The target was a DUF115 domain-containing protein from Bacteroides.

Target sequence: MKIIIMIQILKDYYWAFRSIFHQRSEIREYLDRYVPDHADMFTPLRQFKNKHIGQRCFIVATGPSLTIEDVSKLKNEICWSMNSGFKLINSADFHPAYYAIADGTVYQRVKEELVGHKMPPIFYNEKDIKWDIDGYVTFPLPVSVSLLLTEWQRNHLPKCLLKKRISNDVEKCIYMGDTVVNVIIQLCFYMGFKEIYLIGTDCNYFGNNKHSAVASYNNDDKLHDSPDAIYNGMISDYQCAKIEADRLGVKIYNATRGGMLEVFERVDLDEILGLK

Starting minibinder sequence: SEEEEKELGKRMVKEMQFMLKFIAKDLTELIKKGDKKDREEYKEGLAKIESNQKFVKEQAEKLKK

The predicted pose of the binder on its target:
Amino acid sequence: MKIIIMIQILKDYYWAFRSIFHQRSEIREYLDRYVPDHADMFTPLRQFKNKHIGQRCFIVATGPSLTIEDVSKLKNEICWSMNSGFKLINSADFHPAYYAIADGTVYQRVKEELVGHKMPPIFYNEKDIKWDIDGYVTFPLPVSVSLLLTEWQRNHLPKCLLKKRISNDVEKCIYMGDTVVNVIIQLCFYMGFKEIYLIGTDCNYFGNNKHSAVASYNNDDKLHDSPDAIYNGMISDYQCAKIEADRLGVKIYNATRGGMLEVFERVDLDEILGLK
Amino acid sequence: SEEEEKELGKRMVKEMQFMLKFIAKDLTELIKKGDKKDREEYKEGLAKIESNQKFVKEQAEKLKK
Repeated sequence: MKIIIMIQILKDYYWAFRSIFHQRSEIREYLDRYVPDHADMFTPLRQFKNKHIGQRCFIVATGPSLTIEDVSKLKNEICWSMNSGFKLINSADFHPAYYAIADGTVYQRVKEELVGHKMPPIFYNEKDIKWDIDGYVTFPLPVSVSLLLTEWQRNHLPKCLLKKRISNDVEKCIYMGDTVVNVIIQLCFYMGFKEIYLIGTDCNYFGNNKHSAVASYNNDDKLHDSPDAIYNGMISDYQCAKIEADRLGVKIYNATRGGMLEVFERVDLDEILGLK
Repeated sequence: SEEEEKELGKRMVKEMQFMLKFIAKDLTELIKKGDKKDREEYKEGLAKIESNQKFVKEQAEKLKK
């Protein structure tokens, strides 16, 4: 009886340590990137450094509050789209300046729909750069620990391996976080944007499985996240982004109609666009 | 069986000691080569890994009974 309880406790420790150990290659990649000029594959990022100093942009996510009417208002703005957002191109007169895809799973779902569209620069992580996407720009990944660990596992690991981060040098790493919006914010810092407006960032996953549920990697026997856990993970990412934005003098506003994202100051989209 | 569980425990402890050794090594390198502003966090992380190494060693002794 006591040995069975001991073994159950050991299983919890074992899986926590195995999770960190499985990510050792990411730790080595992170260390290598603190040395000068590690890899030429990220050099194309440099064409975007400070390209938009003092300008504003709109990050158009895919939440259910987003309407074709609102997207059509952005035709003269610098916009980011993501994942399946290309579906708005013809319907809303929407021509994003930049595009990001969360990961290979999302890409496989959308790749055939991307074929035949003239795409803006597409930002994608280093691990799947061999996919045939016109105009992709590869970015490096950091050392990271899965954010889908149980609360017990998180409490038994070093916090420095669990800390959600926002990069201040995307040439060295971009922290993926729980949503591709987090990737775009880091790129916006690098590009020099002074104002970043979010739209369609509802952050509501209760009873609604969208692309955000796909970004949740509960592979095998690791984790089973509730809607509360997904929400709290995303909010933690956004809180880190706000801290870095404040340090940089960058303003991030939430222009989403409704939703549950309260980290950033809410603004009225029509007012920001001078339409009322 | 209890005997099967005890043998599983011995294997897990051995594997945990191996994994913790390399995690500690990686944290030591992060202290030296990582971002300077994170150095104290890495040191705190290493101390936690060392505490876990002590715990796992204690369980190894209990399983030798």

All structures and binding effects described here were computed, and none was measured.

Together, the M16E and Y42N mutations severely hurt predicted binding relative to the starting design, which remained the reference. The binder's Met16, in helix 1, had nestled among target Leu10, Tyr13, Tyr14 and Phe17, while its Tyr42, in helix 2, lay against target Cys160. The mutant could not be placed reliably on the target. Burying a carboxylate among hydrophobic side chains is costly, although losing the tyrosine ring may also have mattered.

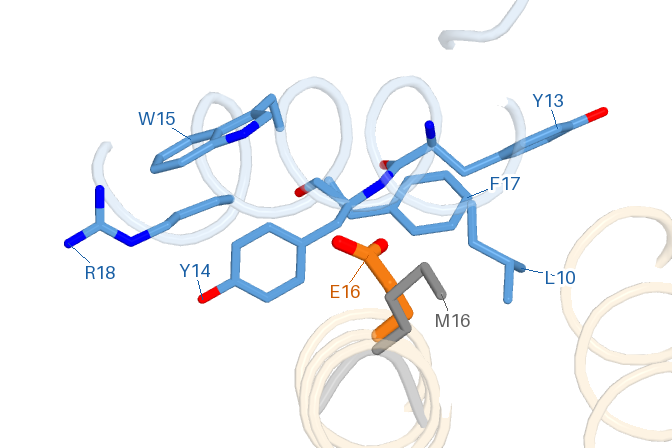
M16E overlaid on the reference pose, with the old side chain gray, the new one orange, and target residues, including Leu10, Tyr13, Tyr14 and Phe17, blue. The close-ups each come from a single predicted structure, whose polar contacts are dashed; some don't hold up in repeat predictions, and the text doesn't count them.

Predicted affinity for the E15F/M16G/L30H mutant went down. On binder helix 1, Glu15 had hydrogen-bonded to target Tyr14, and Leu30 had rested against target Tyr30 and Leu31. No dependable pose emerged. Possible costs included the missing hydrogen-bond acceptor, a more polar residue at position 30, and a cavity where Met16 had been.

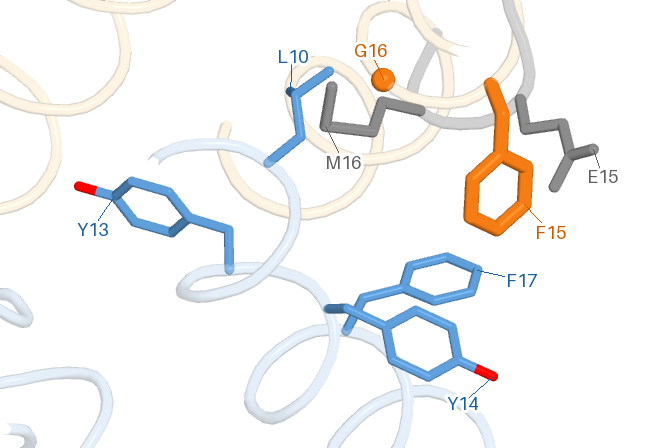
M16G and E15F beside target Leu10, Tyr13, Tyr14 and Phe17.

G9F and D35L on the binder sent predicted binding far below the reference. Gly9 in helix 1 had only grazed target Ile7 and Leu10, as Asp35 in the binder's loop had grazed target Tyr30 and Tyr34. The mutant's placement was uncertain, and such slight contacts did not explain the loss.

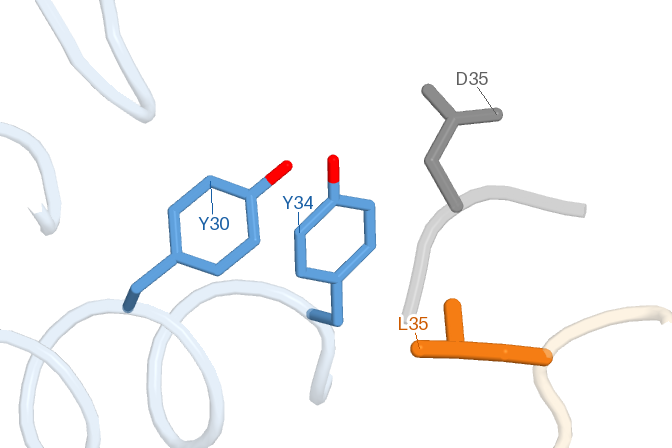
D35L overlaid on the reference pose near target Tyr30 and Tyr34.

After E2S and F55N, the binder showed a loss in computed affinity. Its Glu2 had touched target Ile3, and its Phe55, in helix 2, had leaned on target Tyr13. Both replacements were smaller and may have covered less hydrophobic surface, but no reliable complex was available to confirm this.

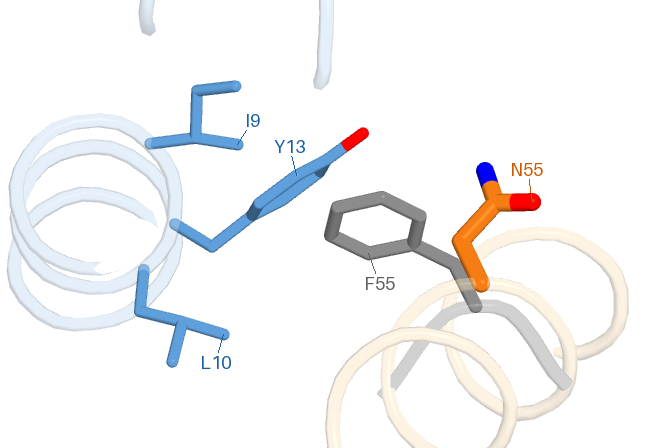
F55N with target Ile9, Leu10 and Tyr13.

Introduced together, E29Y, D35Y and K48S were a setback for predicted binding. In the binder's loop, Tyr35 reached target Tyr34 and Lys172, hydrogen-bonding to the latter's backbone. However, binder Tyr29 kept contact with target Leu31 without the glutamate's salt bridge to Arg28. Binder Ser48 lost the lysine's hydrogen bonds to the backbone of target Asn155 and Leu157, along with most of its packing, and binder Leu30 parted from target Tyr30. These losses apparently outweighed the gains.

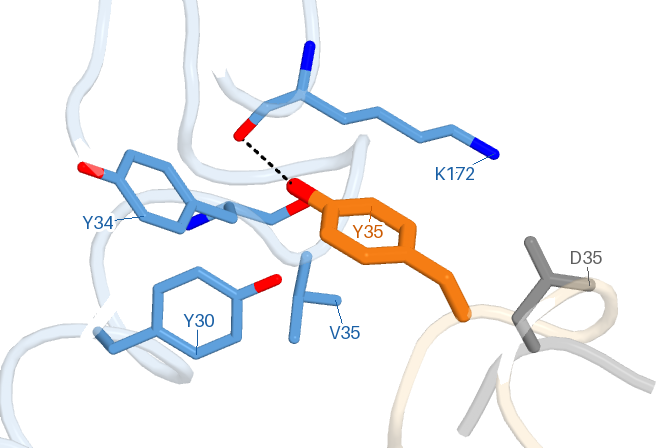
D35Y with target Tyr30, Tyr34, Val35 and Lys172.

The modelled interaction of the L20Y/G34M mutant lost much strength against the reference. Binder Leu20 had sat against target Phe17, while Gly34 in the binder's loop had lain just within reach of target Leu31 and Tyr34. No convincing pose was found. Tyrosine may have crowded the interface, or the loop may have needed glycine's flexibility.

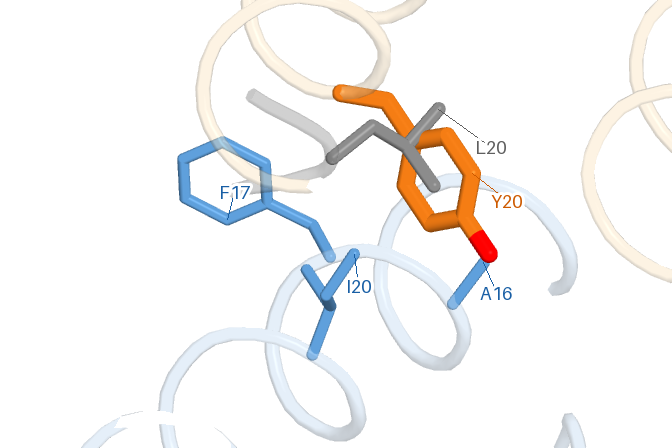
L20Y with target Ala16, Phe17 and Ile20.

The combination of M19P, I23F and N52Y hurt predicted binding. Binder Met19 had contacted target Tyr14, Phe17, Arg18 and Phe21, and binder Ile23 had met target Ile20 and Phe21. From helix 2, Asn52 had touched target Phe17 and hydrogen-bonded to the His156 backbone. The mutant's pose was unresolved. Proline within helix 1 was a plausible cause, since it interrupts helical hydrogen bonding, but its effect was not isolated.

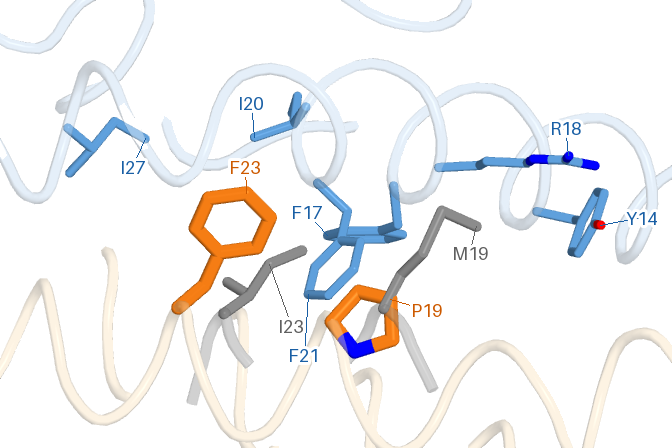
I23F and M19P near target Tyr14, Phe17, Ile20 and Phe21.

Predicted affinity for the E15W/K33I mutant fell steeply. Binder Lys33, at the end of helix 1, had only brushed target Leu31 and Tyr34, whereas binder Glu15 had packed against and hydrogen-bonded to target Tyr14. As with E15F, an aromatic residue here accompanied an uncertain pose, suggesting a preference for glutamate, though neither mutation was made alone.

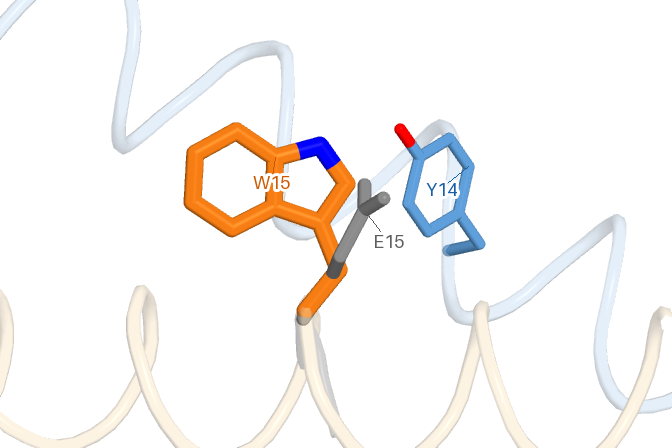
E15W overlaid on the reference pose beside target Tyr14.

With E41V and Q59L on binder helix 2, predicted binding was down. Glu41 had touched target Cys160 and formed a salt bridge with Lys163, and binder Gln59 had lain against target Met6 and Leu10. Valine could not supply that charge pairing, but without a trustworthy pose, leucine's part remained unclear.

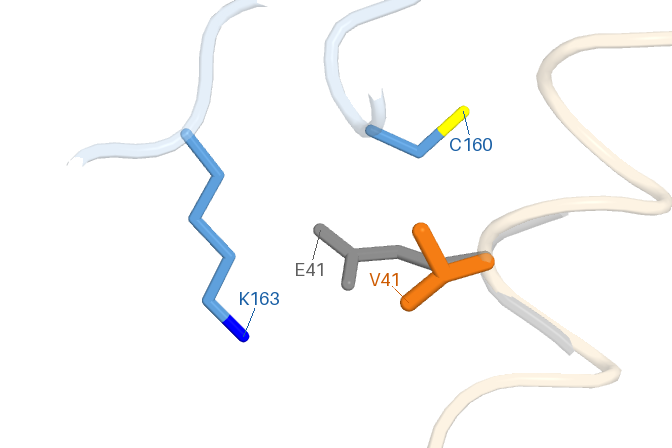
E41V overlaid on the reference pose near target Cys160 and Lys163.

After K33F and E41D, the binder showed a gain in predicted affinity, and this mutant became the reference. Binder Asp41 gave up contact with target Cys160 but paired with both Lys163 and Arg165, while binder Asp26 gained a salt bridge to target Arg28. The new Phe33 merely skimmed target Tyr34. Better charge pairing was thus a reasonable explanation, though either mutation could have contributed.

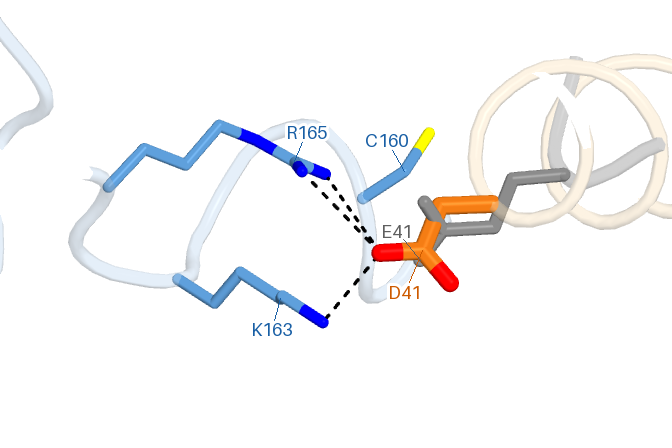
E41D with target Cys160, Lys163 and Arg165.

Introduced into this new reference, M12L, F22G and D35P were a major setback for predicted binding. Binder Leu12 kept methionine's contacts with target Leu10, Lys11 and Tyr14, but Gly22 surrendered most of the packing against target Phe21 and Arg24. Binder Pro35 traded a backbone hydrogen bond to target Tyr30 for contact with Tyr30, Tyr34 and Lys172. Although binder Leu8 reached target Ile7, the binder lost links from Val13 to target Leu10, Asp26 to target Arg28, and Lys37 to target Ile166. These scattered losses singled out no one mutation.

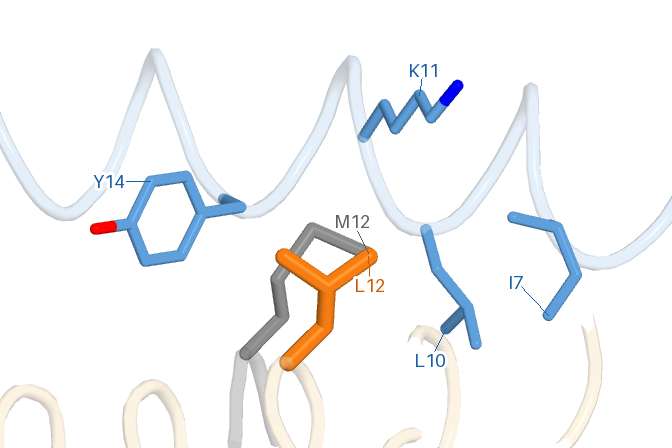
M12L with target Ile7, Leu10, Lys11 and Tyr14.

The computed interaction of the E5D/F55S/L63K mutant was far weaker than that of the reference. Binder Glu5, Phe55 and Leu63 had covered target Ile7, Tyr13 and Met6, respectively. The mutant found no well-defined pose, perhaps because shorter or more polar side chains suited this hydrophobic stretch poorly.

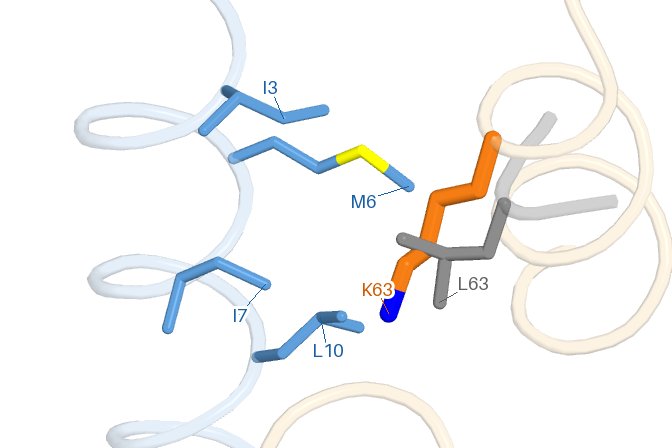
L63K overlaid on the reference pose near target Ile3, Met6, Ile7 and Leu10.

The I23Y and F55M mutations greatly hurt predicted binding. Binder Ile23 had fitted against target Ile20, and binder Phe55 against target Tyr13. The new contacts could not be established, but tyrosine may have been too bulky, or methionine a poor substitute for a flat ring.

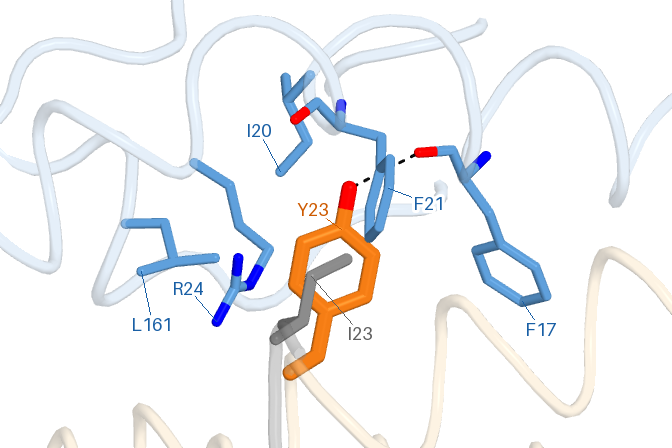
I23Y with target Phe17, Ile20, Phe21, Arg24 and Leu161.

Predicted affinity for the F22G/N52Y mutant went up, making it the reference. Where binder Asn52 had touched only target Phe17 in the preceding reference, Tyr52 lay against Tyr13, Phe17 and His156 and hydrogen-bonded to the His156 backbone. Binder Gly22 again lost packing against target Phe21 and Arg24, but binder Ile23 now reached Phe21. The added aromatic contact plausibly outweighed the missing ring. Both mutations had appeared in poorer mutants, showing how little a combined result can say about each part.

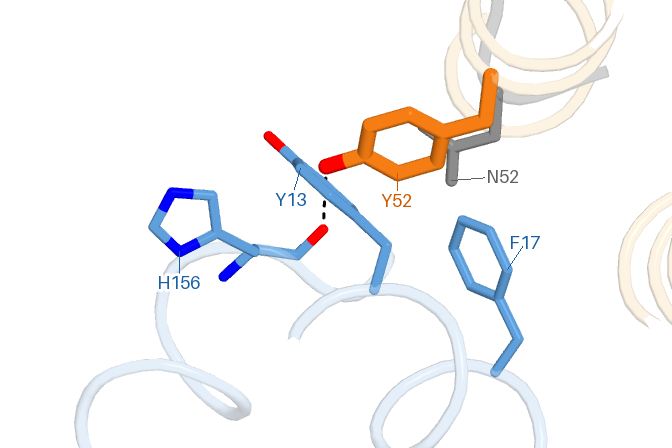
N52Y with target Tyr13, Phe17 and His156.

V13T and D35P on the binder left predicted binding about level with the reference, and the mutant was not kept. Thr13, similar in shape to valine, preserved contact with target Leu10. Binder Pro35 exchanged the backbone hydrogen bond to target Tyr30 for packing against Tyr34, while binder Leu30 lost touch with target Ile27. The changes seemed to balance.

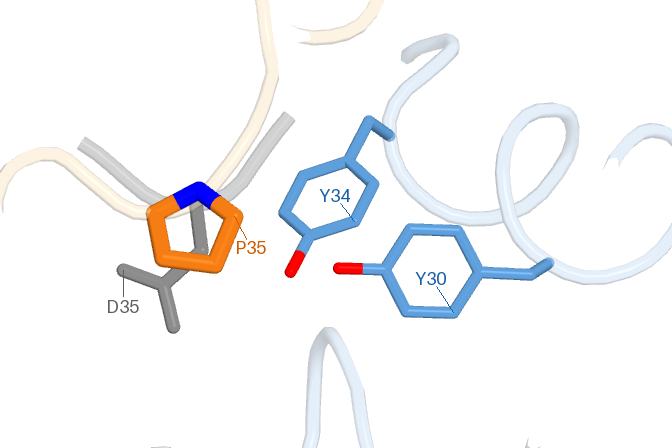
D35P with target Tyr30 and Tyr34.

After D35P, K36P and D38N, the binder gained predicted affinity over the reference, and all three mutations were kept. Its Pro35 rested against target Tyr30 and Tyr34, and its Asn38 replaced a salt bridge to target Arg165 with packing and a hydrogen bond to the Lys172 backbone. Binder Lys37 left the backbone of target Ile166 to pair with Glu171 and touch Lys172. Contacts from binder Glu5 to target Ile7 and binder Asp41 to target Lys163 disappeared. Pro36, at the start of helix 2, made no lasting target contact, but the adjacent prolines may have stiffened the turn in a favorable shape.

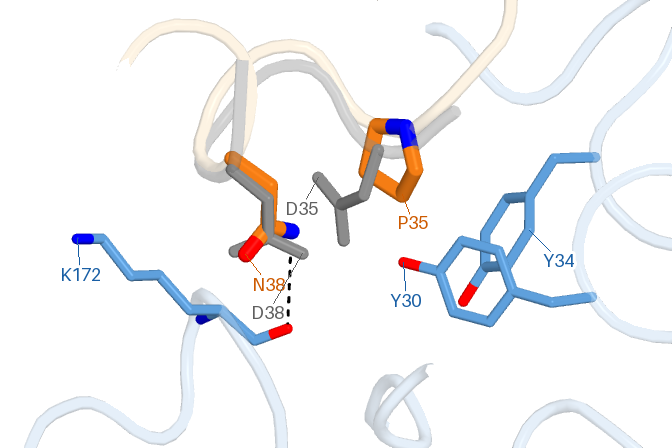
D35P and D38N near target Tyr30, Tyr34 and Lys172, with the previous binder overlaid on the new pose.

This mutant, carrying F22G, K33F, D35P, K36P, D38N, E41D and N52Y, was the best design overall. It had a confidently modelled interface and was predicted to bind far better than the starting design.

Final sequence: SEEEEKELGKRMVKEMQFMLKGIAKDLTELIKFGPPKNREDYKEGLAKIESYQKFVKEQAEKLKK

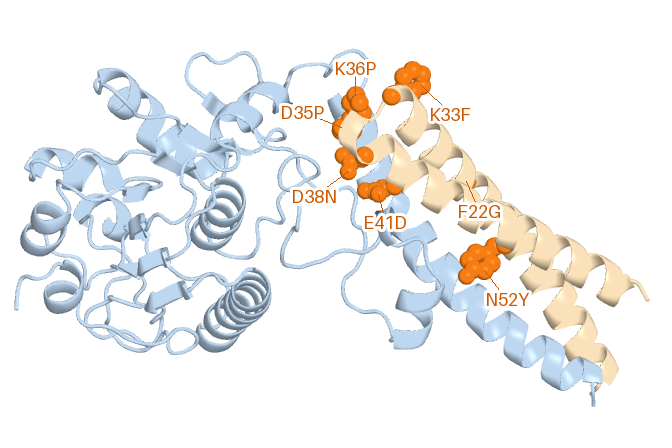
The final complex, with the target pale blue, the binder pale orange, and side chains that differ from the start as orange spheres.

For this target, the predictions favored a hydrophobic face on binder helix 1, with Met12, Met16, Met19, Leu20 and Ile23 covering the target helix from Leu10 to Phe21, and Leu30 meeting target Tyr30 and Leu31. On helix 2, they favored aromatic residues at positions 52 and 55, near target Tyr13. Around this core, the preferred binder offered Glu15 to target Tyr14, acidic residues at 26 and 29 to target Arg24 and Arg28, aspartate at 41 to nearby basic residues, and Lys48 to the target backbone at Asn155. Prolines at 35 and 36 were favored together with Asn38, while the ring at 22 was dispensable alongside Tyr52. The changes to avoid, all judged in combination with others, included charge or glycine at 16, proline at 19, aromatic residues at 15, 20 or 23, and removal of the acid at 41, the lysine at 48 or the ring at 55.